Design review of an antibody Fv against a Chloroflexota MIP18 family-like domain-containing protein

Target sequence: MTNSELTKTILDALHKVEHPSIAASLLDLGMVRGIEINEEGKVDLTLVIPFPAIPEQIRTHMINSLAQAAKAVGGEIVSVQVEVMNDEEKQTFMVKEQANWRG

Starting heavy and light variable domains: VH: EVQLVESGGGLVKPGGSLRLSCAASGFTFSERFMNWVRQAPGKGLEWVGRIQPKTYGSPTDYAAPVKGRFTISRDDSKNTLYLQMNSLKSEDTAVYYCTTGDEDLDDQYSLAYWGQGTLVTVSS VL: QSVLTQPPSVSGAPGQRVTISCTGSSSSVGFLNIVYWYQQLPGTAPKLIIYGNDKRPSGVPDRFSASKSGPSASLAITGLQAEDEADYYCQSLFFGSTLLTVFGTGTKVTVL

This is the structural model for those sequences.
């Protein structure tokens, strides 16, 4: 498998990680940015949360889900930064949240 | 010892307004997430809303049935939580509880301490 | 709109084990992220008995235990006693642009 194929495979796997409460992936909701994948499949990324006071268990669950998805296809997440959404990111998140609202 | 004491409940006509208060003591009120939960007679628990500490800008969250009609506020200088209820409906009839978490549990979203509740009756 | 479904009632004899399920709908809580359990004795305010999925606050007997898996959680009471006759509620969170608290429908435990 080429480095390009490994990178694409890891990215595809990360794209499938579902949000814990919304029927959409974390990447589709704009909750992940700055994905860097090296030649060995080592992954750095930033998790972007809508407000600072989320429960640690929810944060850890999302990080672990991303880590498990990468590991299943030969990647490894080695660094996760956590940041709060800026206004543009929050607006995009809210539009996509509403589009996946089920009631 | 943590204590929460609700007051302000009573009888009110549909379309009316009422303000509930919750006097808090025994913890650092200004740093605590505060919640309102209600229970209609003979029914289950229903979360009404939450207000976060000033550190986060005191943002509020509301359950859908009350959003736009109810307003949660806090006065940290008086250790008091408020619930302003407007446009009241018969389905708002319930015992209203003030509740908060326990900092020792490292969980801001648990509801570890509860007041005795105050009854709101919305009837014509 | 968001609801966690519990059985309306369960019963057991003293000394028996009872379990209470708590299940999220696909539209409100696809996966239970963090689950809490409350006991409400007749005429009293609720009491927290489980937090963080499976942890007991100080003073809650170890005959209360809980677990969760995916969209479902369970509270177990072993060594059932007359004083356990109460209503029981699960709680979870909906994490979105706001963080919502969601209660289960409630389960009455009867001690025979």

The site on this MIP18 family-like protein combines loops and helices. The target's loops contribute H19 to I22, M31, P50 to P55 and W101 to G103, while its helices supply Q57, I58, H61, M62, K90, F93, M94 and E97. At the start, light CDR-L3 reaches across much of this surface, CDR-L1 meets target S21, Q57 and I58, and the heavy chain sits by target P52, A53 and P55. Each chain is numbered sequentially, without an antibody numbering scheme. All structures and effects on binding described here are computed, and none has been tested by experiment.

The first round makes light F95E, which ranks far worse than the starting design. The phenylalanine lies among target H19, M31, P50, F51, I54, I58 and M62, and its backbone hydrogen-bonds to S21. With glutamate, the model cannot place the antibody reliably. The likely reason is that this mostly nonpolar pocket loses its filling and is offered a charge that is costly to bury.

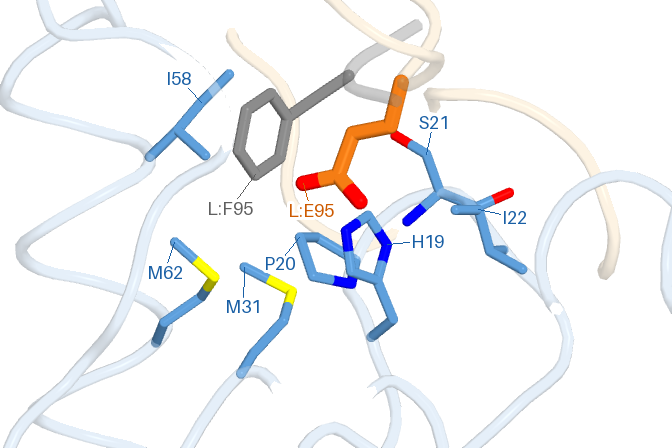
Light F95E is overlaid on the earlier design's pose near target H19, S21, M31, I58 and M62, with the old side chain gray, the new one orange and target residues blue. Each close-up shows one of several predicted models, with close polar atoms joined by dashes; a bond that most other predictions lack is treated as absent in the text.

Light G96N also ranks far worse than the starting design. The glycine only grazes target I22, P50, F51, F93 and E97. Asparagine rests against E97, while light N33 loses its hydrogen bond to target S21. Glycine may be needed because space is tight, or because the loop takes a shape that other residues adopt less easily.

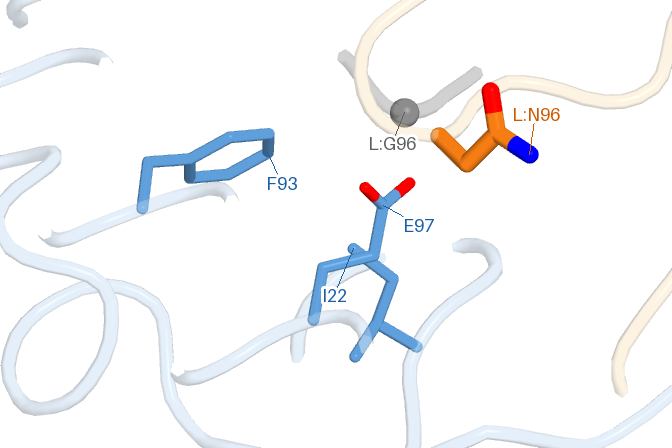
Light G96N is shown with target I22, F93 and E97.

Light S28N + N33I ranks better and becomes the running best. Light N33 hydrogen-bonds to target S21 and touches I58. Isoleucine gives up that bond but fits against target P20, Q57, I58 and H61. Light position 28 goes from no consistent contact to a faint one with target R102. The broader nonpolar contact at 33 is a plausible explanation, although the two substitutions are not tested apart.

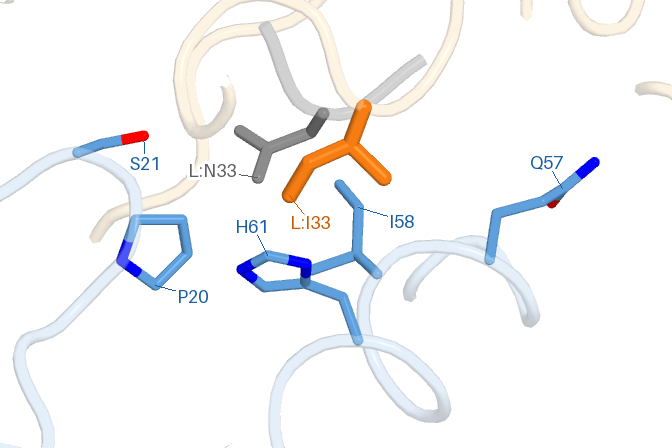
Light N33I is shown with target P20, S21, Q57, I58 and H61.

Heavy Y109F + light F31L + light T98Q ranks better again, and all three are carried forward. Without its hydroxyl, heavy 109 loses a hydrogen bond to the backbone of target A53 but keeps its ring against P55. Light 31, previously just brushing target P20, now forms a backbone-to-backbone hydrogen bond with it. Light 98 stays marginal to target F51. Elsewhere, heavy F33, heavy Y56 and light L93 pick up contacts with target A53, P52 and P55, respectively, relative to the previous running best. The interface seems to settle more closely, but no single substitution can take the credit.

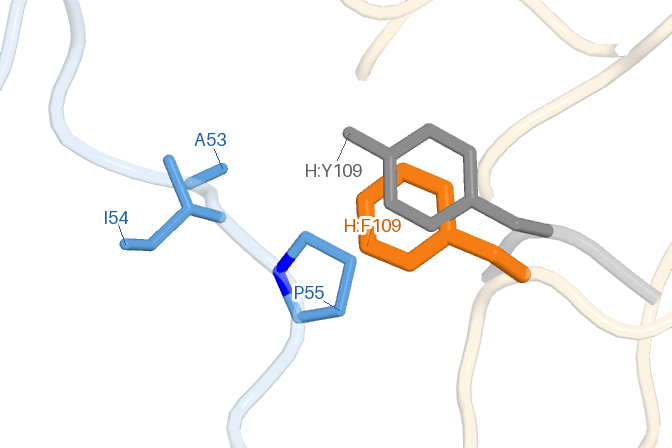
Heavy Y109F is shown beside target A53, I54 and P55.

With heavy Y56L + light S27T + light L31I, the ranking is about level, so the running best stands. Heavy Y56 covers target P52 and A53, whereas leucine hardly reaches A53, and heavy F33 loses its contact there too. Light I31 keeps the backbone bond and adds packing against target P20 and H61. Light 27 remains at the fringe of target R102. Gains on the light side may offset losses on the heavy side.

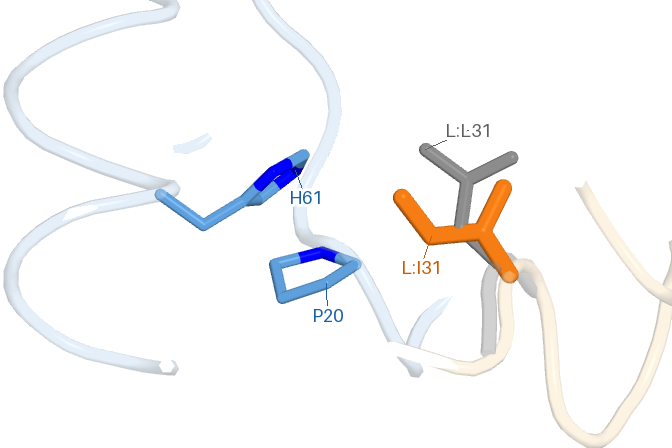
Light L31I is shown with target P20 and H61.

Light G30H + L31Y likewise ranks about the same and is not kept. Where glycine skims target P20 and S21, histidine leans on P20 and hydrogen-bonds to the backbone of I22. Tyrosine at 31 reaches target H61 but lacks the backbone bond to P20. This looks like an even exchange of contacts.

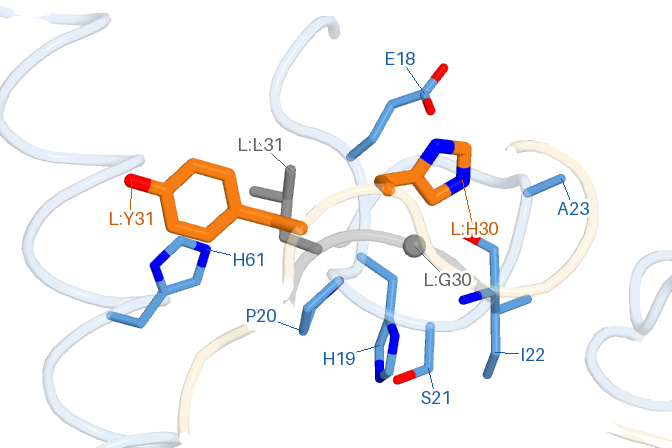
Light G30H + L31Y is shown with target E18 to A23 and H61.

Heavy D104E leaves the ranking essentially unchanged and is set aside. Neither acid makes a lasting contact with the target, so lengthening this CDR-H3 side chain while keeping its charge has little to act on.

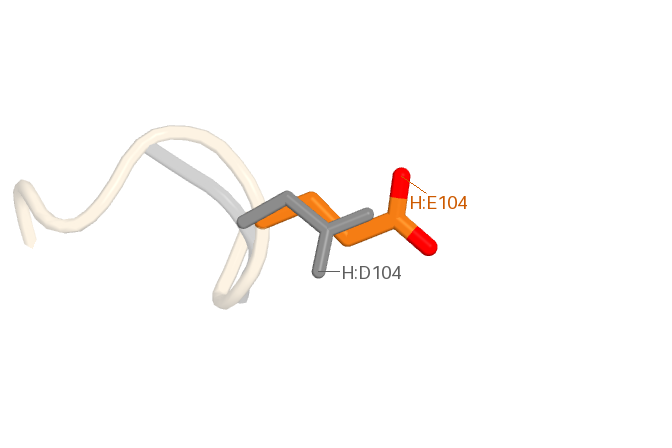
Heavy D104E is shown with no target residue near enough to be drawn.

Light G30H + L31V comes out roughly even with the running best, which stays. This time histidine lies against target S21, while valine loses the backbone bond to P20 and only brushes that residue. These CDR-L1 positions appear to accept several arrangements, and the bond to P20 seems dispensable, at least with histidine at 30.

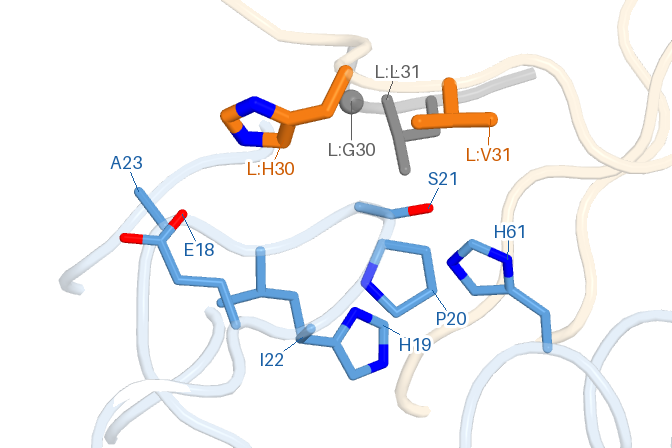
Light G30H + L31V is shown alongside target E18 to A23 and H61.

Heavy F109L + light S27P + light G96S ranks worse and is dropped. Heavy L109 still meets target P55, light P27 makes fuller contact with target R102 than serine does, and light S96 adds a hydrogen bond to target E97. However, light L93 loses its contact with P55. The result fits a preference for glycine at 96, though the other substitutions may contribute.

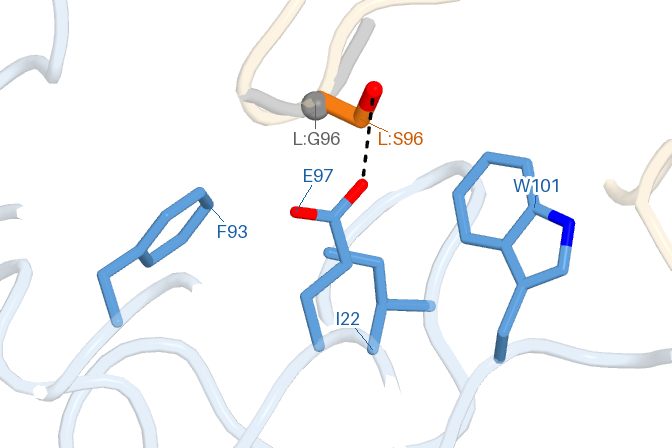
Light G96S is shown with target I22, F93, E97 and W101.

Light S27D + L31S + G96P ranks far worse than the running best. Light 27 loses its faint contact with target R102, despite now carrying the opposite charge, and light 31 loses its bond to target P20. Proline at 96 presses against target E97 and W101, while light S97 parts from target F93 and heavy F33 from target A53. Proline restricts the backbone and may distort CDR-L3, but its effect cannot be separated from the CDR-L1 losses.

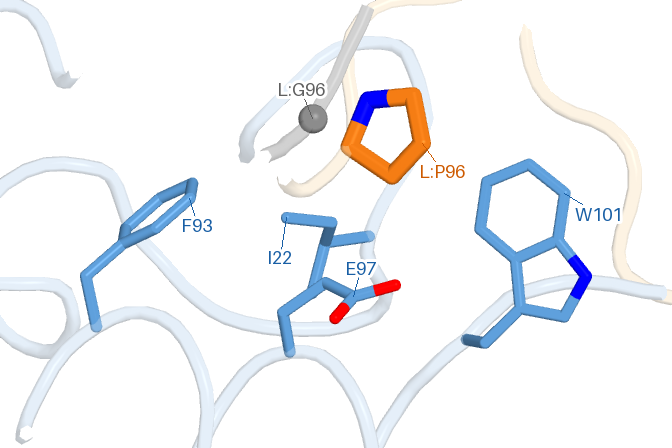
Light G96P is shown with target I22, F93, E97 and W101.

Heavy F33G + light L93R ranks far worse as well. In the running best, heavy F33 rests on target A53 and light L93 on target P55. The variant yields no dependable model of the complex, so its contacts cannot be read. Removing an aromatic ring and putting a long, charged side chain beside this nonpolar loop could each be responsible.

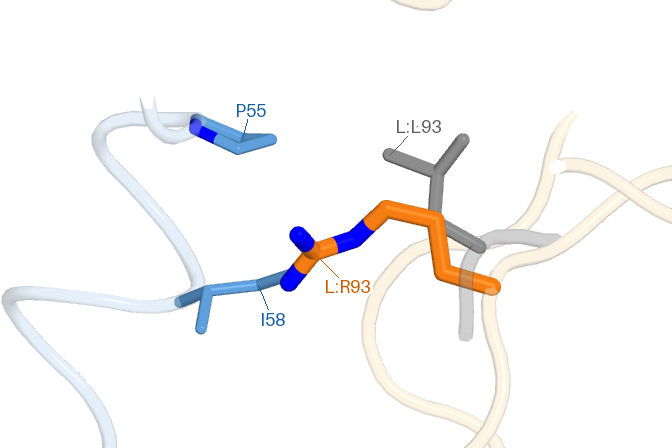
Light L93R is overlaid on the earlier design's pose near target P55 and I58.

Light S26Y makes no real difference to the ranking and is not retained. Serine sits at the very edge of target R102, and tyrosine finds no stable partner. The position is probably too peripheral for the added bulk to matter.

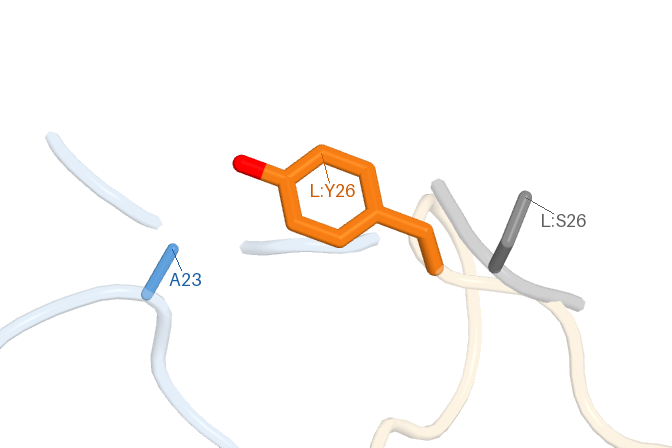
Light S26Y is shown with target A23.

Heavy F33L + light F95N ranks far worse than the running best. Asparagine at light 95 keeps contact with target I54 and I58 and makes a backbone hydrogen bond to H19, but loses M31, P50, F51, M62 and the bond to S21. Heavy L33 no longer holds target A53, heavy Y56 leaves P52, and light L93 leaves P55. Together with light F95E, this suggests that smaller polar side chains serve the pocket poorly, although the heavy substitution may add to the loss.

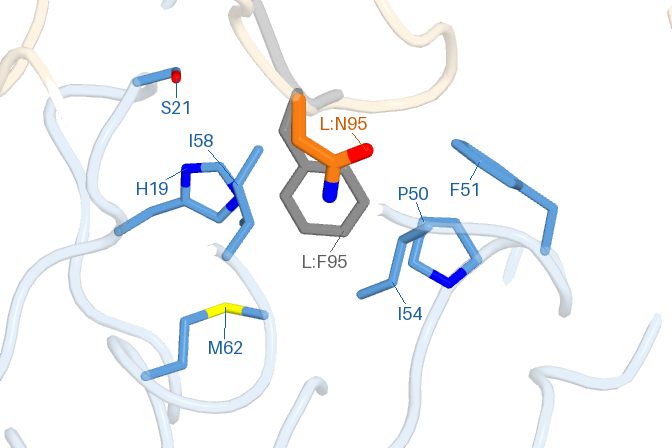
Light F95N is shown with target H19, S21, P50, F51, I54, I58 and M62.

Light F94Y ranks better and becomes the new running best. In the preceding design, the phenylalanine only grazes target S21. Tyrosine nestles against S21, I22 and W101 and hydrogen-bonds to E97. In CDR-L1, light N28 gains contact with target W101 and light V29 gains a backbone hydrogen bond to target S21. As the only substitution, it accounts for the improvement, probably because the added hydroxyl finds the target's carboxylate and steadies the ring and the neighboring loop.

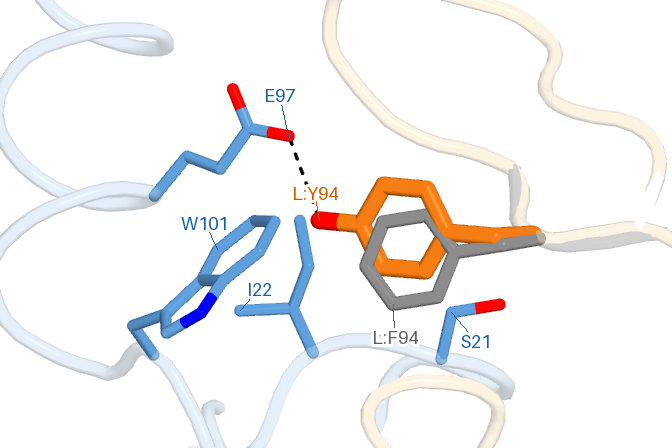
Light F94Y is shown with target S21, I22, E97 and W101.

Heavy Y56G + light Y94S + light G96F ranks far worse and is discarded. Heavy 56 gives up target P52 and A53. Serine at light 94 retains only a slight touch on target W101 and loses the bond to E97, while the new ring at light 96 lies against W101. Light N28, V29 and L31 lose their links to target W101, S21 and P20. New contacts from heavy F109, light I34 and light L99 to target F51, I58 and I54, respectively, do not compensate, and may simply reflect a shifted pose.

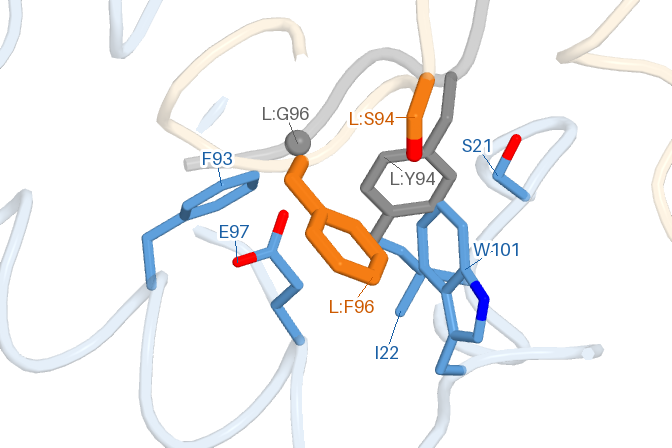
Light Y94S + G96F is shown with target S21, I22, F93, E97 and W101.

The best design overall is the one from the light F94Y round. It carries heavy Y109F and light S28N + F31L + N33I + F94Y + T98Q, ranks far better than the start, and has a confidently predicted interface.

Its sequence: VH: EVQLVESGGGLVKPGGSLRLSCAASGFTFSERFMNWVRQAPGKGLEWVGRIQPKTYGSPTDYAAPVKGRFTISRDDSKNTLYLQMNSLKSEDTAVYYCTTGDEDLDDQFSLAYWGQGTLVTVSS VL: QSVLTQPPSVSGAPGQRVTISCTGSSSNVGLLIIVYWYQQLPGTAPKLIIYGNDKRPSGVPDRFSASKSGPSASLAITGLQAEDEADYYCQSLYFGSQLLTVFGTGTKVTVL

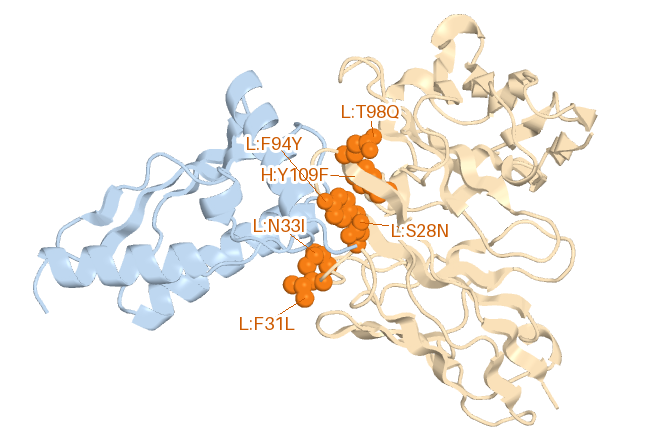
The whole final complex is shown with the target pale blue, the binder pale orange and the side chains that differ from the start as orange spheres.

The predictions favor an interface centered on light CDR-L3. It has phenylalanine at light 95 to fill the pocket around target M31, F51, I54, I58 and M62, tyrosine at light 94 to lie against target W101 and bond to E97, and glycine at light 96. Light S97 also bonds to target E97 and light L99 covers target F51 and P55, though neither is varied here. Around this core, the favored design places nonpolar light I33 between target P20 and I58, and covers the target's P52 to P55 loop with heavy F33, Y56 and F109 and light L93. Support for these choices comes only from combined substitutions. Light 26, 30 and 31 and heavy 104 appear more tolerant.

The predictions disfavor charged or small polar residues at light 95, each tested replacement of light G96, and combinations that strip the aromatic ring from heavy 33 or light 94 or put a charge at light 93. An extra hydrogen bond is no guarantee of stronger predicted binding, and the clearest gain from one comes where the aromatic ring is kept.